The binder covers a patch of L-malyl-CoA/beta-methylmalyl-CoA lyase (citE1) from Haloarcula marismortui where loops bearing acidic and nonpolar side chains meet a helix near the N terminus and strands rich in aromatic residues. All structures and outcomes described here are computational predictions, and none comes from an experiment.

Target sequence: MTRLCRTFQTAPAAIPNDNSAKFLVSGLTSKGFQAPDWLVPDIEDGTAPSMKDEAVDNIIEHIPDHADDFAGDILPRVEWAYDDANARERGIEQVTRLAEAVGEELDGFVFPKVGRLDDVRDAAGVIADAERDAGLPEGTLEMAIILETAPGRSDLREICQYATDSRLSGLVFGPVDYTAELGGRTLDGERPRWDGLLEALSNETSAADIVAIGGPFDQLFHERAGVTYYNAEGYADQVAYEATIGIDGSWSLHPKQTEQANRIHMPTVEEMERDLHKIESFNEAKREGTGAVVVDGQMVDEATYKNFANTVKTVRAIDETHPAQTEAYYDDDLLARARDVELIFG

Starting nanobody (VHH), numbered sequentially and not by an antibody scheme: QVQLVESGGGMVQPGGSLRLSCAASGFTFSSYEMSWVRRAPGKGPEWVSTISSSGGSTSYADSVKGRFTISRDNAKNTLYLQMNSLKPEDTALYYCARGFQYYWKGTLFTGMDVWGQGTQVTVSS

The two are predicted to dock like this:
Amino acid sequence: MTRLCRTFQTAPAAIPNDNSAKFLVSGLTSKGFQAPDWLVPDIEDGTAPSMKDEAVDNIIEHIPDHADDFAGDILPRVEWAYDDANARERGIEQVTRLAEAVGEELDGFVFPKVGRLDDVRDAAGVIADAERDAGLPEGTLEMAIILETAPGRSDLREICQYATDSRLSGLVFGPVDYTAELGGRTLDGERPRWDGLLEALSNETSAADIVAIGGPFDQLFHERAGVTYYNAEGYADQVAYEATIGIDGSWSLHPKQTEQANRIHMPTVEEMERDLHKIESFNEAKREGTGAVVVDGQMVDEATYKNFANTVKTVRAIDETHPAQTEAYYDDDLLARARDVELIFG
Amino acid sequence: QVQLVESGGGMVQPGGSLRLSCAASGFTFSSYEMSWVRRAPGKGPEWVSTISSSGGSTSYADSVKGRFTISRDNAKNTLYLQMNSLKPEDTALYYCARGFQYYWKGTLFTGMDVWGQGTQVTVSS
């Protein structure tokens, strides 16, 4: 549970605009709570078909200018589909070109529309071949996949088990393509709820110690009294639900969503104070030779201690990557305790 | 902190002119489309004008076309609205708003995500 991804922000790598790299550069230069943990330069659904080559060119041009100042990870989404040989061929070329040109600045790749485990293995093989051809050490580039096909859903457990000793570090839910593949429909504006899938995703990724990421929220606007404005409450509701069922991160389509998701996925001050108190009390009892302890009416043993330790580990991971965020969010004394406490069990 | 602060409002007689300003901070102003929106007494908000991030493209509501001019100075992080030939029906609280864009599945979506507190314009004799 130490791979940080509160936010998976896709940013179109090219748009039909005089400044075609506008959203890519905006993502690379985001500050404060608008800085995503994973920036995903999007060659796939975020970029028009006629602009895929320009998207790759933009990534190659702009990543070197910004990577040293970008605190999070950078994982382009390439083209792929388990059932489309042409999409797979374009994805292979995109991974190959990007690994050769900027592989030292990238952290990995995102593969959409994956199929069964064998297709996931094929995608990992594409990355391995590209590392070798680019002269990069084996395992330099990670992989995340988008779970959005019926075959992928069918192999969810097997895919997560494969991740235990592989470059696969995260699974992302794609509700639109998943719904379409199942023949699902939106009736009278009612979108399918995939709560059961999200719960399964949380369970299987947790068993494999990899990240689970929720799907995009594309109802970005309210329209009210003739004015179109940002739908903050709709996104916050989705992110809060994802957090409550143990989804590690949320898909963001824009820095405004990233800020909301980063904050919601932070352990609260109350959670941190509570869990630190239990850890500190248990550590003190252990030093004095006392066995299991009761803290605030709860028995603390190795299993429950690990739950409290997860809070501290999460804060430490955020703090290592984004110290400005943790320093703004927590007071100095609380943050110092989180940084310093010994995690006996973890 | 993203912030928009409007100024330049006041009282003016019909036929008069005012120039509104909006000072922006906390974001890369030159990367954003900007708009003016107004709220007249007893009415909901009404879009007035929009200007592209570079300033090269502008648009206006029919009710103000030919009388109002939107402009921006990206070096000073400032948006402007020049209002000429003012009418009593232009009386409103005028807001500066930051454009919000994303591109998804072949469509460029736009809207507004940050608003100032507004500046009052009153046109009366």

At the outset, the binder's CDR3 reaches across target F23, D45, F221 and H254, while framework residues cover target V227 and CDR1 meets target K22. Each trial modifies the parent sequence, meaning the best design so far, and is compared with it.

## Trial 1: F100N + Q101F + G106Y + T110I + M112L

The combination F100N + Q101F + G106Y + T110I + M112L is predicted to diminish binding and is not kept. In the parent sequence, F100 lies among target L220, F221, Y230 and H254, and Q101 hydrogen-bonds to target K22 and H254. Removing a ring from the first site and a polar amide from the second may be costly, but the variant cannot be placed reliably and no single substitution can be blamed.

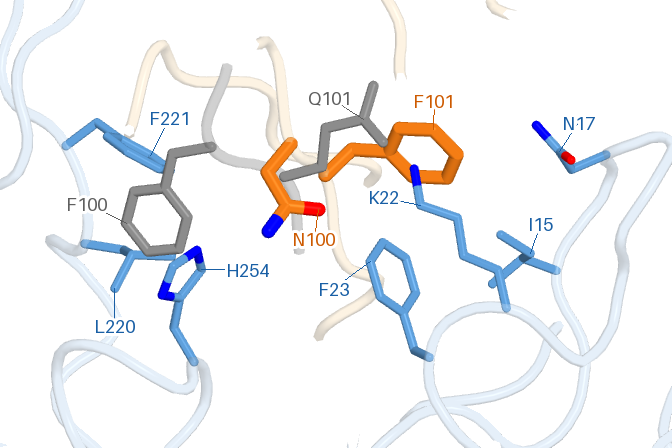
F100N + Q101F, with old side chains in gray, new ones in orange, and target residues including K22, F23, F221 and H254 in blue. These views use one predicted model apiece and draw its polar contacts as dashes; only those that persist from model to model count as bonds in the text.

## Trial 2: Q101K + Y102T + K105S + F109R + T110Y

Together, Q101K + Y102T + K105S + F109R + T110Y are predicted to boost binding, and all enter the parent sequence. Binder R109 rests against target F221, which the phenylalanine only grazed, while position 110 stays peripheral. However, binder positions 101 and 102 give up their hydrogen bonds, with the smaller T102 now touching target L220 and H254, and position 105 loses its salt bridges to target D45 and D177. These contacts do not readily explain the gain.

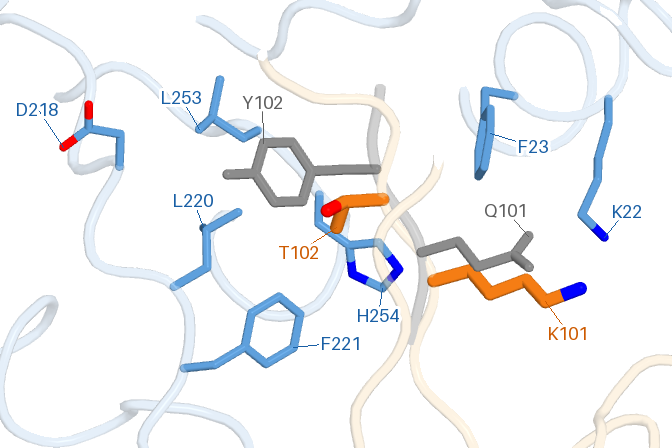
Y102T + Q101K beside target K22, F23, D218, L220, F221 and H254.

## Trial 3: Y103I

Y103I is predicted to diminish binding greatly, so the tyrosine stays. Its ring lies against target P12, I15, P16 and F23 in the parent sequence, whereas the variant has no dependable modelled position. Although this patch is nonpolar, a short branched side chain may be unable to span it as a broad ring does.

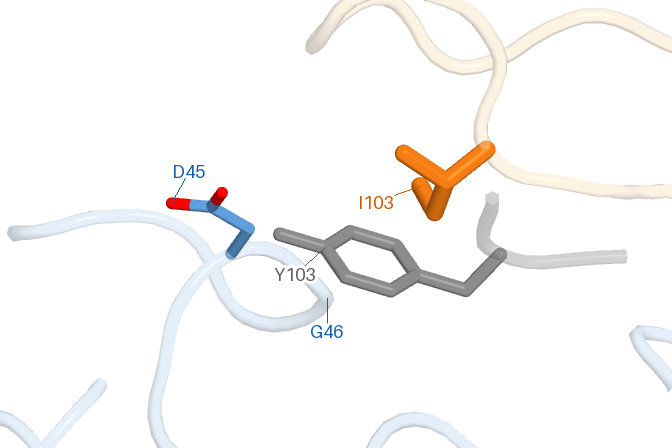
Y103I with target D45 and G46, the old binder overlaid on the new pose.

## Trial 4: K101E + T102Y + W104Y

Diminished binding is predicted for K101E + T102Y + W104Y, and the parent sequence stands. Beforehand, binder K101 skims target F23 and H254, binder T102 meets target L220 and H254, and binder W104 covers target P216, D218 and L253. The substitutions reverse a charge and redistribute bulk along the loop, but the resulting pose is too uncertain to show which change matters.

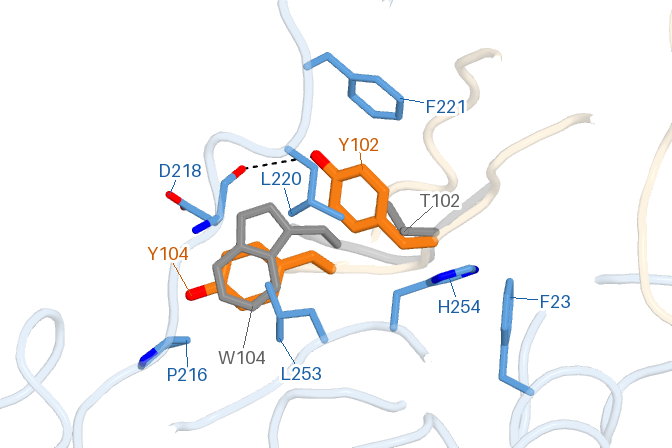
T102Y + W104Y among target P216, D218, L220, F221, L253 and H254.

## Trial 5: F100W + W104Y

F100W + W104Y is predicted to boost binding greatly, and both substitutions are carried forward. The larger ring at position 100 keeps target F221 and H254 and exchanges Y230 and K256 for F23 and L220, thereby reaching from strand to helix. Binder Y104 retains target L253 and meets D45 in place of P216 and D218.

The binder also shifts. Its S31 gains backbone hydrogen bonds to target N17 and K22, its R98 moves away from the like-charged target K256, and its Y103 leaves target P12 and I15. The indole may favor this new seating, although this trial alone cannot separate the two substitutions.

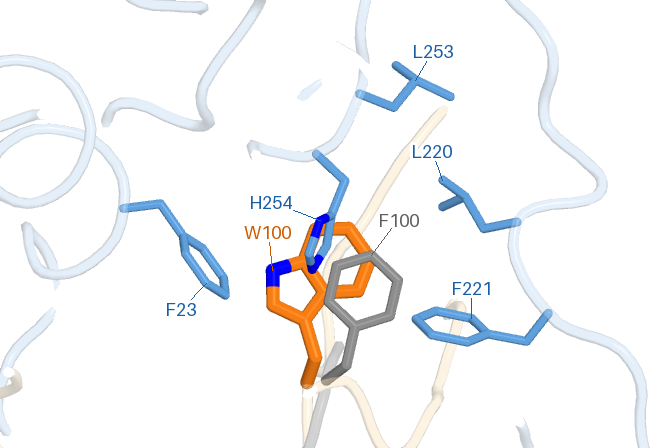
F100W with target F23, L220, F221, L253 and H254, the old binder overlaid on the new pose.

## Trial 6: W100F

On its own, the reversion W100F is predicted to diminish binding sharply, and W100 is retained. Phenylalanine loses target F23 and L220 and returns to Y230. As the pose shifts, binder S31 loses its hydrogen bonds to target N17 and K22, and binder R98 again approaches target K256. Because Y104 is unchanged, this comparison isolates the tryptophan, whose greater reach probably supports the arrangement of the wider interface.

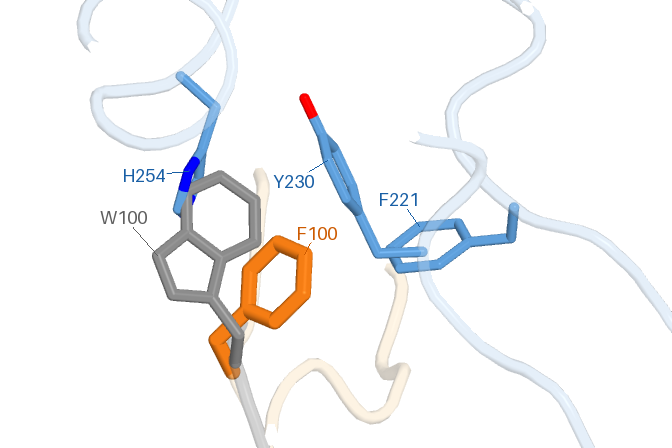
W100F with target F221, Y230 and H254, the old binder overlaid on the new pose.

## Trial 7: W100F + L108I

With W100F + L108I, predicted binding is greatly diminished, and neither substitution is kept. Position 100 again releases target F23 and L220, and binder S31 loses its hold on target N17 and K22. Neither leucine nor isoleucine makes a persistent contact at position 108, so the smaller ring at 100 is the likelier cause.

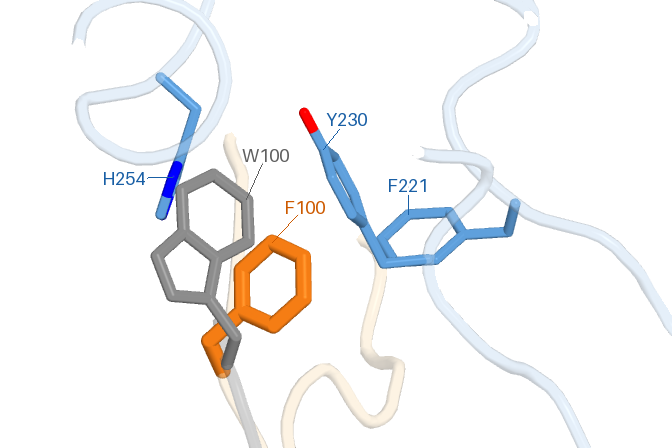
W100F near target F221, Y230 and H254, with the old binder superposed on the new pose.

## Trial 8: S59Y

S59Y is predicted to leave binding essentially unchanged and is not adopted. Neither side chain at this CDR2 position engages the target consistently, which probably explains why the added ring matters little. Small rearrangements occur elsewhere: binder S53 gains a hydrogen bond to target D18, while binder S31 loses one to target N17.

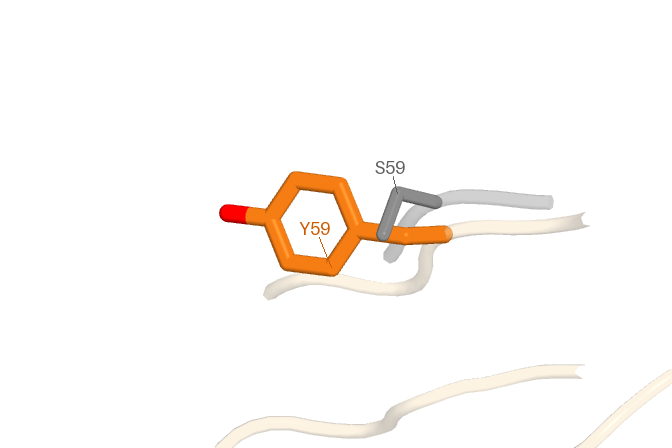
S59Y, with no target residue near enough to be drawn.

## Trial 9: W100F + K101E + Y104R

W100F + K101E + Y104R is predicted to diminish binding by a wide margin, leaving the parent sequence as it is. Both new charges find partners, binder E101 forming a salt bridge with target K22 and binder R104 another with target D218. Yet position 100 loses target F23, the pose shifts, and the hydrogen bonds of binder S31 disappear. The ion pairs apparently cannot compensate for the missing tryptophan, though their own effects are not isolated.

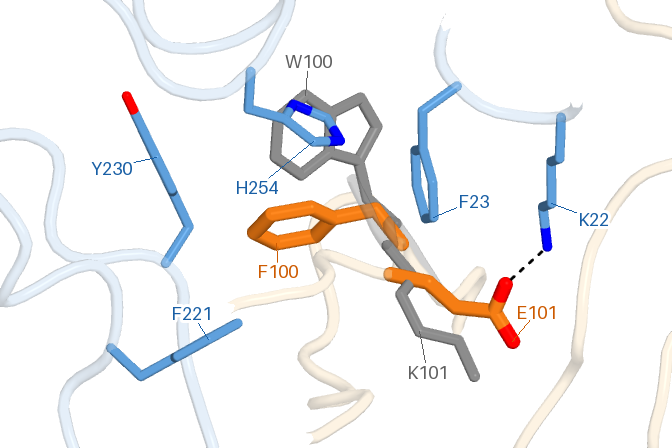
W100F + K101E with target K22, F23, F221, Y230 and H254, the old binder overlaid on the new pose.

## Trial 10: S105R

Predicted binding stays about level with S105R, and serine remains. In the current pose, S105 already shares a backbone hydrogen bond with target D45. Arginine preserves it, adds salt bridges to target D45 and D177, and touches target V176. The cost of desolvating and ordering a long charged side chain may cancel these gains, as may the contacts that binder S31 loses with target N17 and K22.

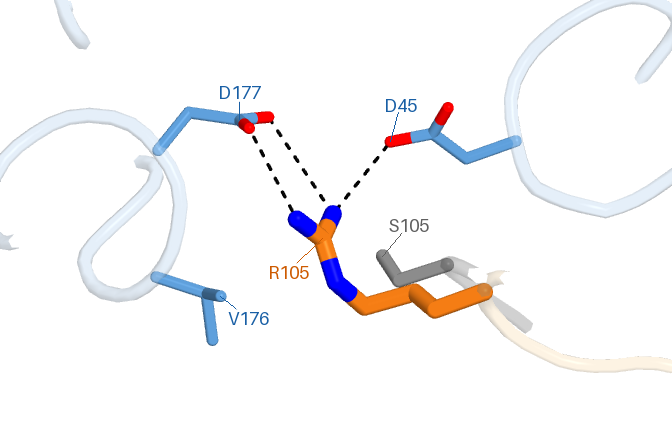
S105R beside target D45, V176 and D177.

## Trial 11: E89D + K101T

A slight boost in binding is predicted for E89D + K101T, and both join the parent sequence. Framework position 89 has no lasting contact in either form, and T101 only brushes target I15 and F23, much as the lysine brushed F23. The benefit may be indirect, since binder Y104 now touches target D218 and binder R109 hydrogen-bonds to that residue's backbone. Neither substitution can be credited alone.

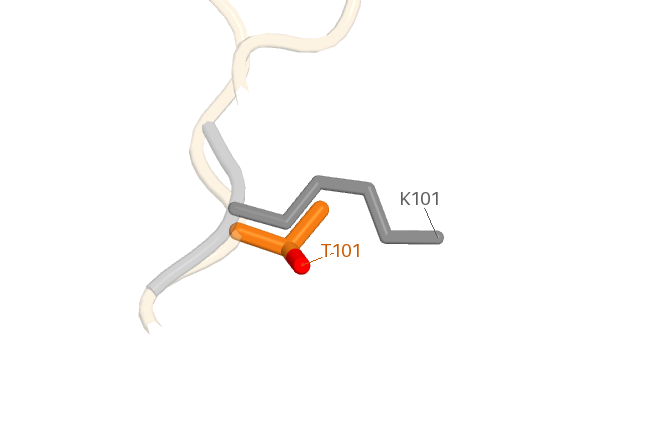
K101T, with no target residue within drawing distance.

## Trial 12: W100F

In this updated background, W100F is predicted to diminish binding and is discarded. The ring trades target F23 for Y230 and K256, and the binder moves. Its S31 and Y32 lose contact with target K22, and its R98 comes close to target K256. This recurring pattern suggests that the indole's reach to the helix goes together with the engagement of CDR1.

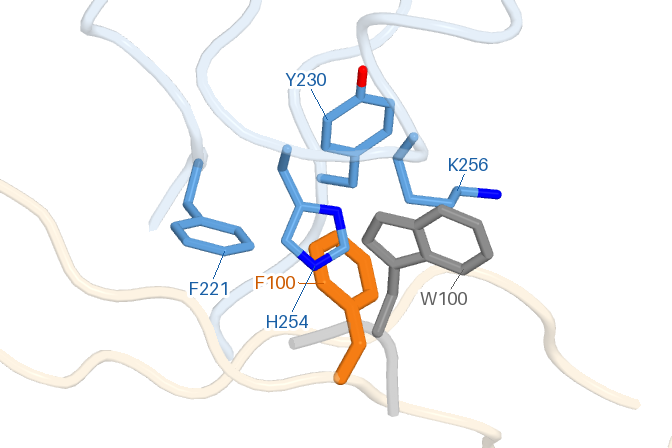
W100F with target F221, Y230, H254 and K256, the old binder overlaid on the new pose.

## Trial 13: Y103M + M112I

The pair Y103M + M112I is predicted to diminish binding severely and is not retained. Binder Y103 lies along target D45, G46, T47 and A48, whereas methionine reaches only G46, and binder S105 loses its backbone bond to target D45. Binder I112 makes backbone hydrogen bonds with target T228 and Y230, but both it and binder V37 are out of contact with target V227. A need for a flat ring at 103 would also fit the Y103I result, although either substitution could contribute here.

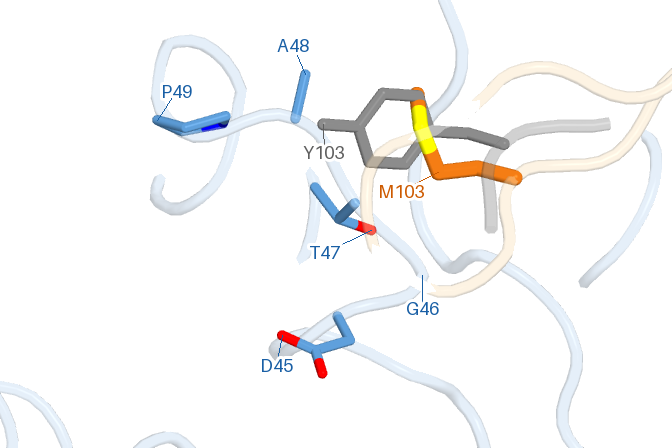
Y103M alongside target D45, G46, T47, A48 and P49.

## Trial 14: S53E

S53E is predicted to diminish binding, so serine is kept. Glutamate turns a marginal contact with target N17 into a hydrogen bond, and binder W47 meets target G226, but binder R109 loses its bond to the backbone of target D218. That loss, or the cost of bringing a carboxylate into the interface, may outweigh the new contacts.

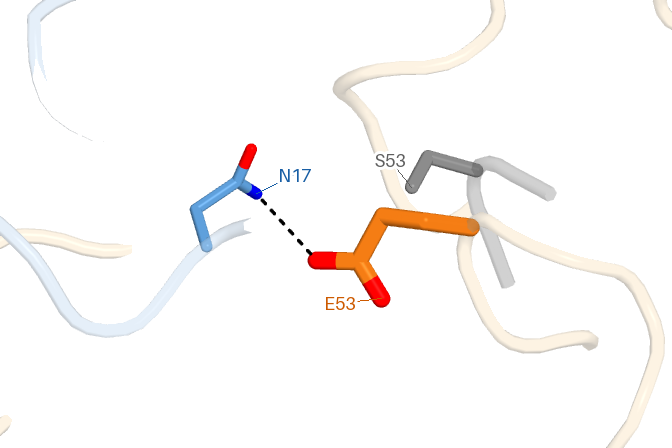
S53E beside target N17.

## What the target favors

The best design overall comes from trial 11 and is predicted to bind far better than the starting nanobody. It carries E89D + F100W + Q101T + Y102T + W104Y + K105S + F109R + T110Y.

Final sequence: QVQLVESGGGMVQPGGSLRLSCAASGFTFSSYEMSWVRRAPGKGPEWVSTISSSGGSTSYADSVKGRFTISRDNAKNTLYLQMNSLKPDDTALYYCARGWTTYYSGTLRYGMDVWGQGTQVTVSS

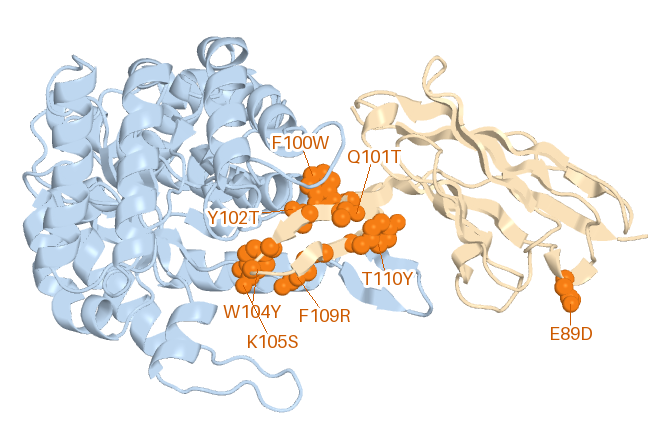
The whole final complex, with the target in pale blue, the binder in pale orange, and side chains that differ from the start as orange spheres.

The predictions most clearly favor two aromatic residues in the binder's CDR3: tryptophan at 100, spanning target F23, F221 and H254, and tyrosine at 103, lying along the target loop from D45 to A48. Around them, the confidently modelled final interface places binder Y104 against target D218 and L253, binder R109 in a salt bridge with target D218, and binder D113 against target F221 and H254, although these side chains are not tested singly. Binder S31 and Y32 hold target K22, while the nonpolar binder residues V37, P45, M112 and W115 surround target V227. Binder position 105 bonds through its backbone and accepts either serine or arginine.

The predictions disfavor a smaller ring at binder position 100, an aliphatic side chain at 103 and glutamate at 53. They give no clear reward for added bulk at 59 or extra salt bridges from 105, and instead favor designs that preserve the aromatic contacts and the pose that accompanies them.